# Fitting an antibody to ribosomal protein bS18

A tryptophan stands out in a loop of the target, with acidic residues just before it and a helix bearing arginines and hydrophobic side chains nearby. The target is small ribosomal subunit protein bS18 from a Candidatus Levybacteria bacterium, and the binder is an antibody Fv. All structures and binding effects here are a model's predictions, not measurements.

Target sequence: MKKKQFKRPARKISVPKECYFCKEEKEPWYSDVASLQKFVTDRGKIVGRLRNGLCARHQRRLTFAIKHARIIALMPYTQRD

Starting antibody: VH: EVQLVESGGGLVQPKGSLKLSCAASGFKFSNNFMNWVRQAPGKGLEWVARIDNKSNNYVTYYADSVKDRFTISRDDSQSMLYLQMNNLKTEDTAMYYCVRFPNQYWGQGTSVTVSS VL: DIQMTQSPASLSASVGETVTITCRASGNIFNALAWFQQKQGKSPQLLVYNQFPDIDGVPSRFSGSGSGTQYSLKINSLQPEDFGSYYCQHQSPNTETFGGGTKLEIK

Backbone model:
Amino acid sequence: MKKKQFKRPARKISVPKECYFCKEEKEPWYSDVASLQKFVTDRGKIVGRLRNGLCARHQRRLTFAIKHARIIALMPYTQRD
Amino acid sequence: EVQLVESGGGLVQPKGSLKLSCAASGFKFSNNFMNWVRQAPGKGLEWVARIDNKSNNYVTYYADSVKDRFTISRDDSQSMLYLQMNNLKTEDTAMYYCVRFPNQYWGQGTSVTVSS
Amino acid sequence: DIQMTQSPASLSASVGETVTITCRASGNIFNALAWFQQKQGKSPQLLVYNQFPDIDGVPSRFSGSGSGTQYSLKINSLQPEDFGSYYCQHQSPNTETFGGGTKLEIK
């Protein structure tokens, strides 16, 4: 009996070439929910730098802005039914 | 380089009107929220008004001291910010700054004097 | 509406000293606070934003701290260029509120 080779699905995460906030020439801010929403998953988790292509400065600022928006109830902490 | 250049200040009598302008360059103006901030001579900073960007429907916010007398507006096609000031009072005398939210970039200001 | 009470209103200090300026909010502002420096005759400049130190051109001797209603700006080892006025600012979704300011003068 041939041992079946374990096959991992090929997952190509398309990482943007340029930081979104650098390209758009704006800063992440807690009240600009539409911009912040681009960087949370379906479950509401913040997307990390390996997947979002943000520079280190804008990743830090984005994280603060999303957490602030959650604290003041402009964004949910997690998606719940 | 981000540049913000205010204009339109001057001497005006009480109850008069004045319109301030701010020419913006060096960034995507339509993507940014914009502020007016003022400073009376020898006094501290006072926020006046904010206007949100196009994607946030240009919502406006005002300090209570100027509400119903001042109107903030913008023209994204020309990268211009405006402040229409009506029913001016002596306490509106100040240097007026154009500021890109969340307030890292400031213009050099335009002076408004409200005096008889 | 949140009110910001900044203290002291004025402060005299010598080059090399360490000073602390404080802002008290009338309610919890959840770290949504910035600090600005204004040198005489100039526009304000941002020093500290949301308590992180990645503002370009700001010396490491400036640091912000605090939580809840109580916030501080610390300036270690004052330099001649640090004298001027300092303002805190809270930025809520609907309004922005400056503290009354602190004038830092050379002794």

Numbering runs sequentially along each chain, not by an antibody scheme. Each mutant is built on and compared with the working design, the best so far.

## Mutant 1

Heavy-chain Phe27Leu changes a residue grazing target Glu25, and light-chain Tyr49Trp changes one resting against target Trp29. Is this mutant predicted to be a poorer binder than the working design?

No, an equivalent one. Leucine still grazes Glu25 and the larger ring still meets Trp29, so the extra bulk seems to add little. Neither substitution is kept.

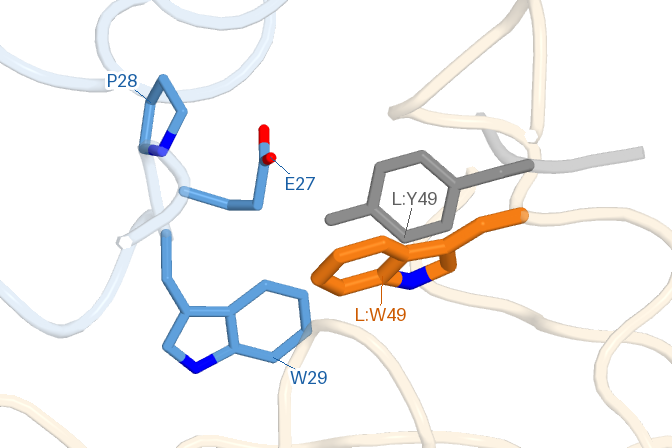
Light-chain Tyr49Trp by target Glu27, Pro28 and Trp29, with the old side chain gray, the new one orange and target residues blue. These views use one predicted model apiece and draw its polar contacts as dashes; the text goes by what most predictions agree on, which may be fewer bonds.

## Mutant 2

Heavy-chain Phe101Met replaces a ring lying against target Trp29, while light-chain Asp56Asn removes a salt bridge to target Arg57. Is modelled binding tighter or looser?

Neither, and the working design stands. Methionine maintains the Trp29 contact, suggesting that aromaticity is optional. Asparagine only brushes Arg57, so the salt bridge may be dispensable.

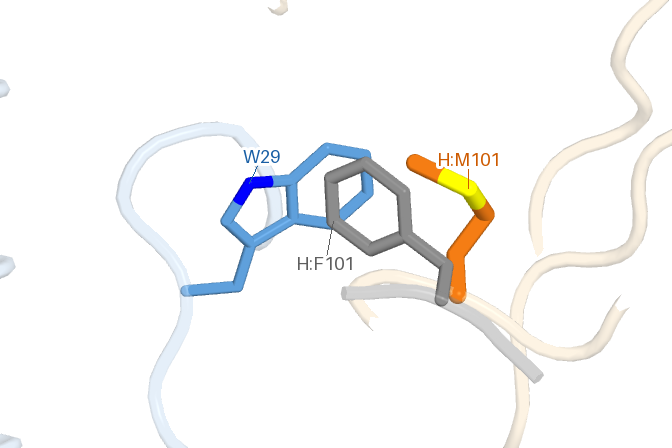
Heavy-chain Phe101Met beside target Trp29.

## Mutant 3

Heavy-chain Phe101Asn comes with light-chain Gln91His. Both original residues touch target Trp29, and the glutamine's backbone hydrogen-bonds to target Tyr30. How well is this mutant expected to bind?

Probably about as well as before, so it is set aside. Asparagine scarcely reaches Trp29, while histidine leans on Trp29 and Tyr30 without the hydrogen bond. A new bond from heavy-chain Asn53 to target Asp32 may offset the losses.

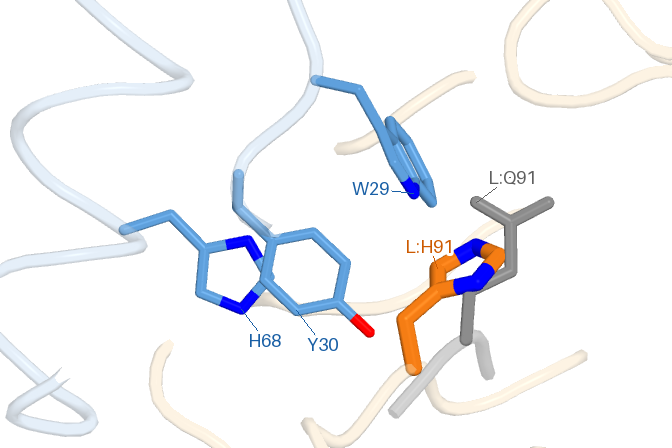
Light-chain Gln91His with target Trp29, Tyr30 and His68.

## Mutant 4

Heavy-chain Phe101Tyr adds a hydroxyl to the ring against target Trp29, and light-chain Asn50His alters a residue without steady contact. Would this mutant bind less well in the model?

No, about as well, and neither substitution stays. Tyrosine holds Trp29 and hydrogen-bonds to target Ser31, while histidine finds no lasting partner. The new bond may merely replace one to water.

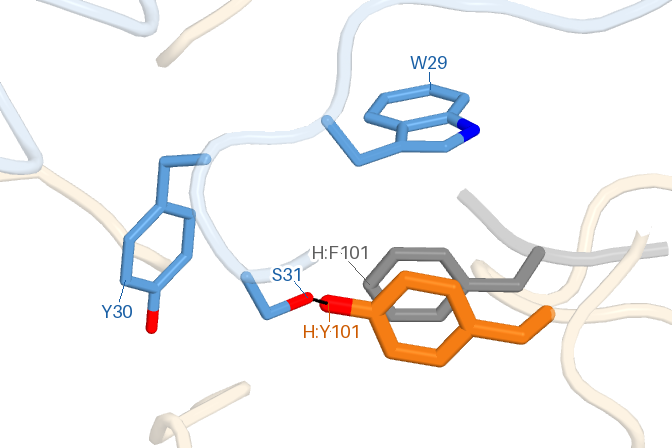
Heavy-chain Phe101Tyr with target Trp29, Tyr30 and Ser31.

## Mutant 5

Heavy-chain Arg100Lys changes a residue skimming target Glu25, and light-chain Phe52Tyr changes one lying on target Arg61. Is predicted binding better, or not?

Not better; it is essentially unchanged, as is the working design. Lysine loses touch with the target. Tyrosine retains Arg61, reaches target Trp29 and hydrogen-bonds to the target Pro28 backbone, yet these additions bring no evident net gain.

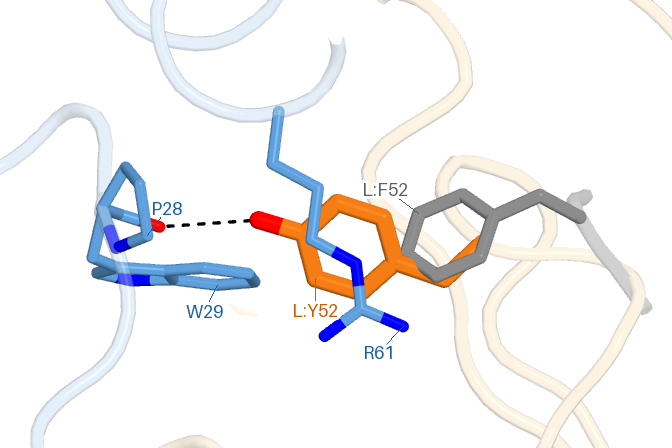
Light-chain Phe52Tyr with target Pro28, Trp29 and Arg61, the old binder overlaid on the new pose.

## Mutant 6

Heavy-chain Asn31Asp alters a residue hydrogen-bonded to both the backbone and side chain of target Glu24. Heavy-chain Phe101Ser removes the ring against target Trp29. Is affinity expected to increase?

No; a large decrease is expected, and the pair is dropped. The model cannot place the antibody reliably. Aspartate could repel Glu24 and serine may leave Trp29 poorly covered, but their effects cannot be separated.

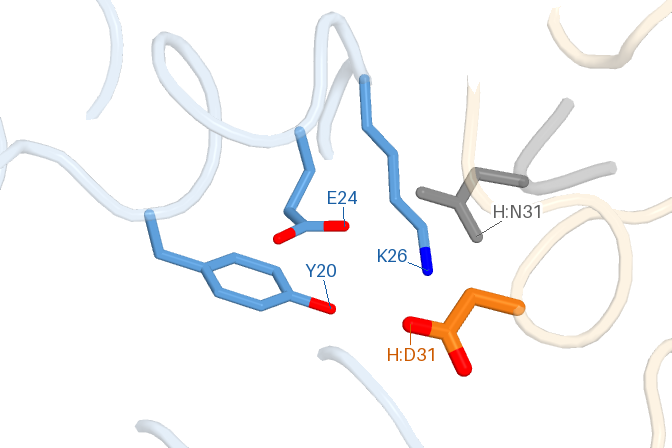
Heavy-chain Asn31Asp with target Tyr20, Glu24 and Lys26.

## Mutant 7

Heavy-chain Phe27Leu, at the light touch on target Glu25, joins heavy-chain Asn31Asp, at the hydrogen bonds to target Glu24. Is this predicted to be a poorer binder?

Yes, and it is discarded. The antibody docks differently: leucine has no steady contact, and the aspartate's backbone bonds to target Trp29 and Ser31. Since Phe27Leu was tolerated in mutant 1, suspicion falls on aspartate, which lacks asparagine's hydrogen-bond donor and shares Glu24's charge.

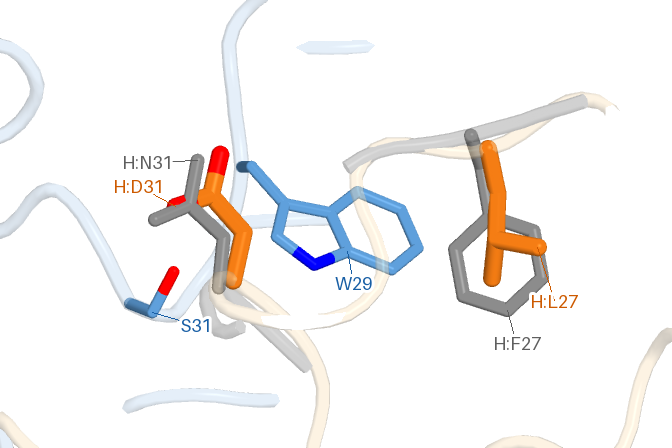
Heavy-chain Asn31Asp and Phe27Leu with target Trp29 and Ser31, the old binder overlaid on the new pose.

## Mutant 8

Heavy-chain Asp52Glu lengthens a residue with no steady contact, and light-chain Ser92Gly trims one whose backbone hydrogen-bonds to target Tyr30. Is computed binding tighter or looser?

Tighter, and this becomes the working design. Glutamate remains off the target and glycine preserves the backbone bond. The contacts do not explain the gain, though glycine might let its loop settle more easily.

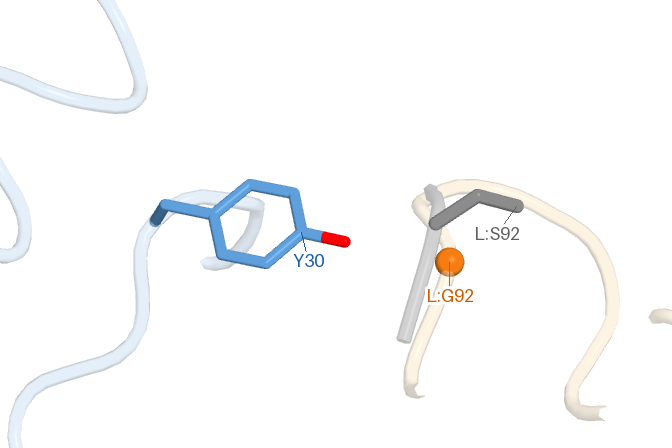
Light-chain Ser92Gly beside target Tyr30.

## Mutant 9

Heavy-chain Asn31Thr changes the partner of target Glu24, and heavy-chain Asn53Thr changes a residue grazing target Lys26 and Asp32. How well is this mutant expected to bind?

Probably about as well as before, so neither is retained. Heavy-chain Thr31 still bonds to the Glu24 backbone and adds a backbone bond to Lys26, while Thr53 loses contact. A neutral hydrogen-bond donor appears sufficient at position 31.

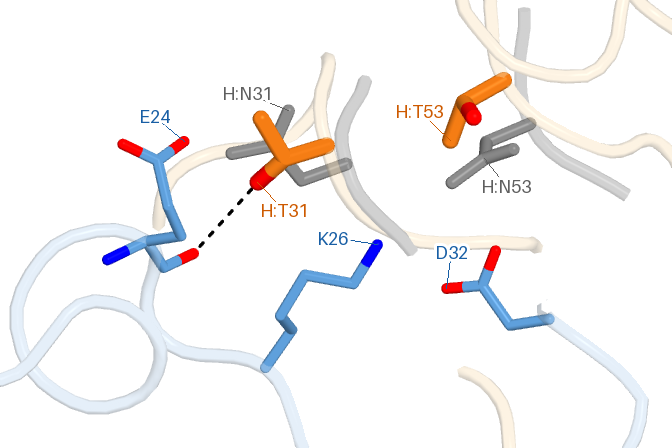
Heavy-chain Asn31Thr and Asn53Thr with target Glu24, Lys26 and Asp32.

## Mutant 10

Heavy-chain Gly26Ser changes a residue without steady contact, and heavy-chain Pro102Ile replaces one against target Trp29. Would this mutant bind less well in the model?

No, it would bind better, and both substitutions carry forward. Serine just brushes target Glu25, while isoleucine spans target Glu27 and Trp29. Broader nonpolar coverage is a plausible cause, although neither change is tested alone.

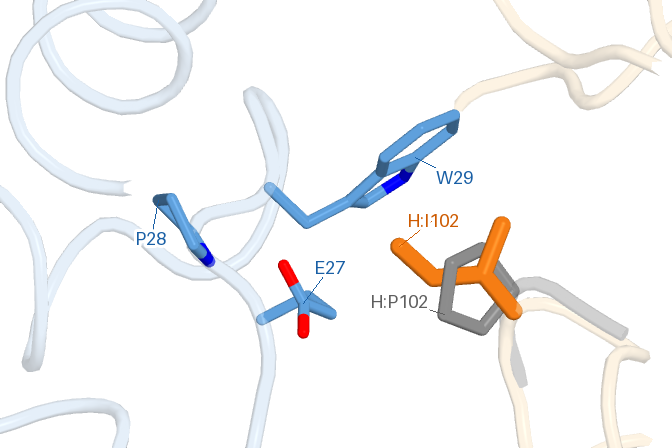
Heavy-chain Pro102Ile with target Glu27, Pro28 and Trp29.

## Mutant 11

Heavy-chain Phe27Val shrinks the residue grazing target Glu25. Light-chain Asp56Leu replaces one that now only skims target Arg57. Is predicted binding better, or not?

It is worse, and both are dropped. Valine loses contact, leucine still skims Arg57, and heavy-chain Lys28 loses hydrogen bonds to target Lys23 and Glu25. Valine may support its loop poorly, or leucine may suit the charged surroundings less than aspartate or asparagine.

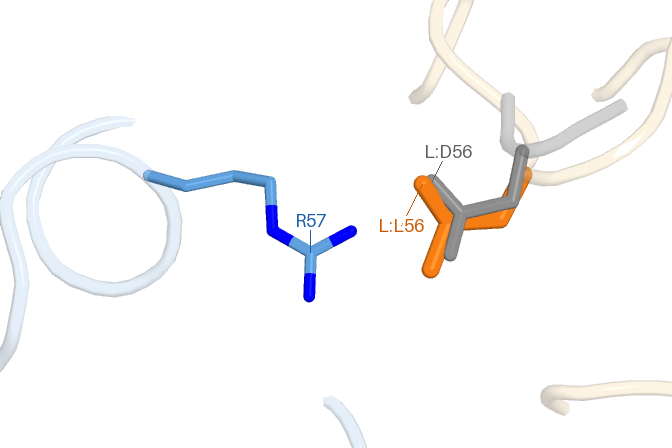
Light-chain Asp56Leu beside target Arg57.

## Mutant 12

Heavy-chain Asn31Ser shortens the partner of target Glu24. Light-chain Gln91Arg replaces the residue touching target Trp29 and bonding through its backbone to target Tyr30. Is affinity expected to increase?

No; a steep decrease is expected, and the working design stands. Arginine keeps both contacts, but serine loses the Glu24 backbone bond and the antibody shifts. Light-chain Tyr49 also loses a hydrogen bond to target Arg61. Either substitution could be responsible.

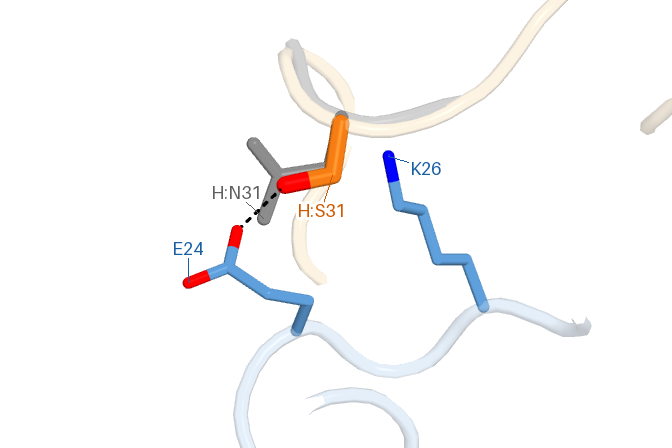
Heavy-chain Asn31Ser with target Glu24 and Lys26.

## Mutant 13

Light-chain Ala32Tyr and Pro93Thr both replace residues nestled against target Tyr30. Is this predicted to be a poorer binder?

No, an equivalent one, and it is not adopted. The new tyrosine reaches target Trp29, Tyr30, Phe64 and His68, but threonine hardly meets Tyr30, and heavy-chain Phe33 and Asn56 release target Asp32. Gains and losses seem to cancel.

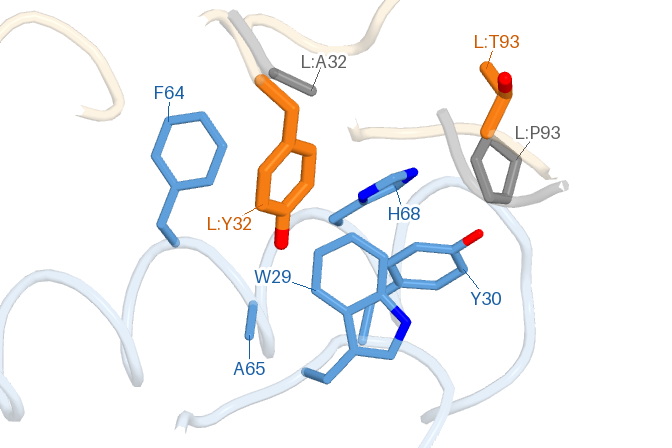
Light-chain Ala32Tyr and Pro93Thr with target Trp29, Tyr30, Phe64, Ala65 and His68, the old binder overlaid on the new pose.

## Mutant 14

Light-chain Pro53Met changes a residue with no steady contact, and light-chain Pro93Leu changes one against target Tyr30. Is modelled binding tighter or looser?

Tighter, and both enter the working design. Methionine lies along target Arg61 and Phe64. Leucine covers target Tyr30 and Ser31 and forms a backbone hydrogen bond to Tyr30. Both add nonpolar reach and a backbone NH that proline lacks, so either may contribute.

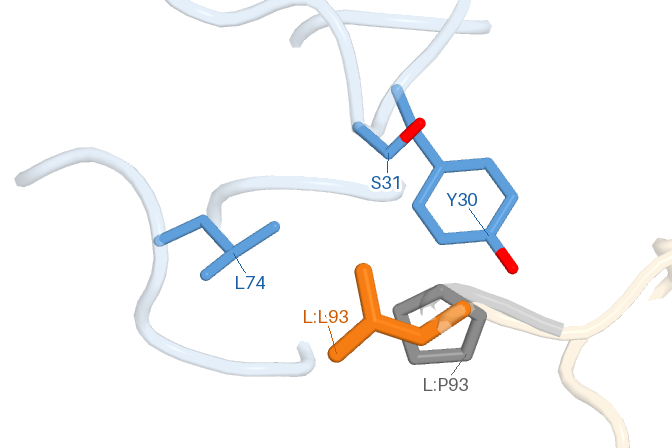
Light-chain Pro93Leu with target Tyr30, Ser31 and Leu74.

## Mutant 15

Light-chain Ala32Met enlarges a residue now grazing target Tyr30 and His68. Light-chain Gln91Arg again alters the contact with target Trp29 and Tyr30. How well is this mutant expected to bind?

Probably far less well, and it is dropped. Methionine touches target Trp29, Tyr30, Phe64 and His68, and arginine keeps glutamine's contacts, but light-chain Tyr49 again loses its bond to target Arg61. Bulky tyrosine was tolerated at position 32, and both Gln91Arg mutants fare badly, implicating a long, charged side chain among the aromatics.

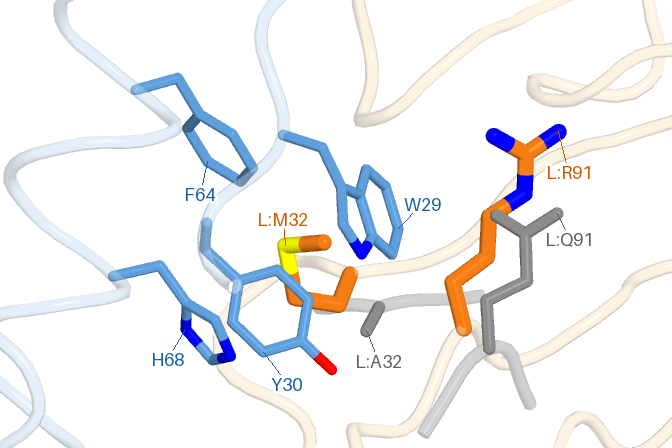
Light-chain Ala32Met and Gln91Arg with target Trp29, Tyr30, Phe64 and His68.

## Mutant 16

Heavy-chain Phe101Gly removes the ring against target Trp29, and light-chain Thr95Ser trims a residue without steady contact. Would this mutant bind less well in the model?

Yes, less well, so neither stays. Neither new residue holds the target, and heavy-chain Phe33 trades target Asp32 for Trp29. As with serine earlier, a very small residue at heavy-chain 101 may leave a gap or loosen the loop.

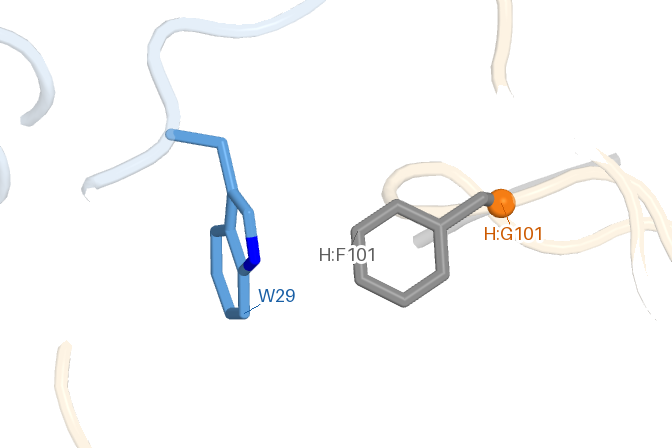
Heavy-chain Phe101Gly beside target Trp29.

## What this target wants

The best design is mutant 14, carrying heavy-chain Gly26Ser, Asp52Glu and Pro102Ile with light-chain Pro53Met, Ser92Gly and Pro93Leu. It is predicted to bind far better than the starting antibody, with moderate confidence in the modelled interface.

Final antibody: VH: EVQLVESGGGLVQPKGSLKLSCAASSFKFSNNFMNWVRQAPGKGLEWVARIENKSNNYVTYYADSVKDRFTISRDDSQSMLYLQMNNLKTEDTAMYYCVRFINQYWGQGTSVTVSS VL: DIQMTQSPASLSASVGETVTITCRASGNIFNALAWFQQKQGKSPQLLVYNQFMDIDGVPSRFSGSGSGTQYSLKINSLQPEDFGSYYCQHQGLNTETFGGGTKLEIK

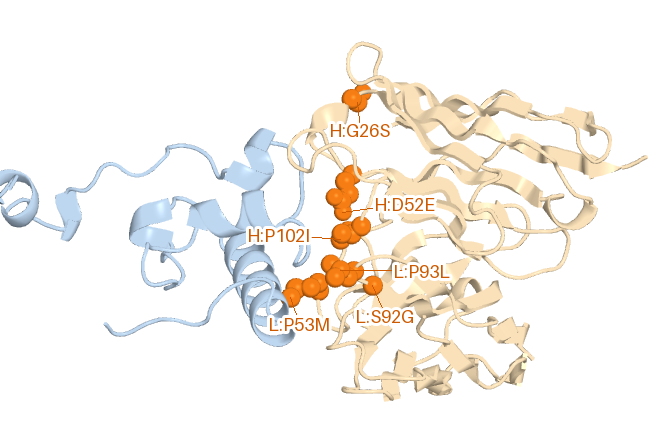
The final complex, with the target pale blue, the binder pale orange and side chains that differ from the start as orange spheres.

The predictions favor enclosing target Trp29 with uncharged side chains: phenylalanine, tyrosine, methionine or even asparagine at heavy-chain 101, isoleucine at heavy-chain 102, an aromatic at light-chain 49, and glutamine or histidine at light-chain 91. Target Tyr30 takes backbone hydrogen bonds from light-chain 91 to 93, with glycine and leucine favored at the latter two positions. The target helix suits nonpolar partners, such as light-chain Met53 on Arg61 and Phe64, and light-chain Phe30 on Ile71 and Ile72.

At the acidic edge, the predictions favor asparagine or threonine at heavy-chain 31 facing target Glu24, with heavy-chain Lys28 bonding to the neighboring target backbone. They disfavor aspartate at heavy-chain 31, arginine at light-chain 91, glycine or serine at heavy-chain 101, and heavy-chain Val27 combined with light-chain Leu56. Because every substitution comes paired, these individual preferences remain inferences.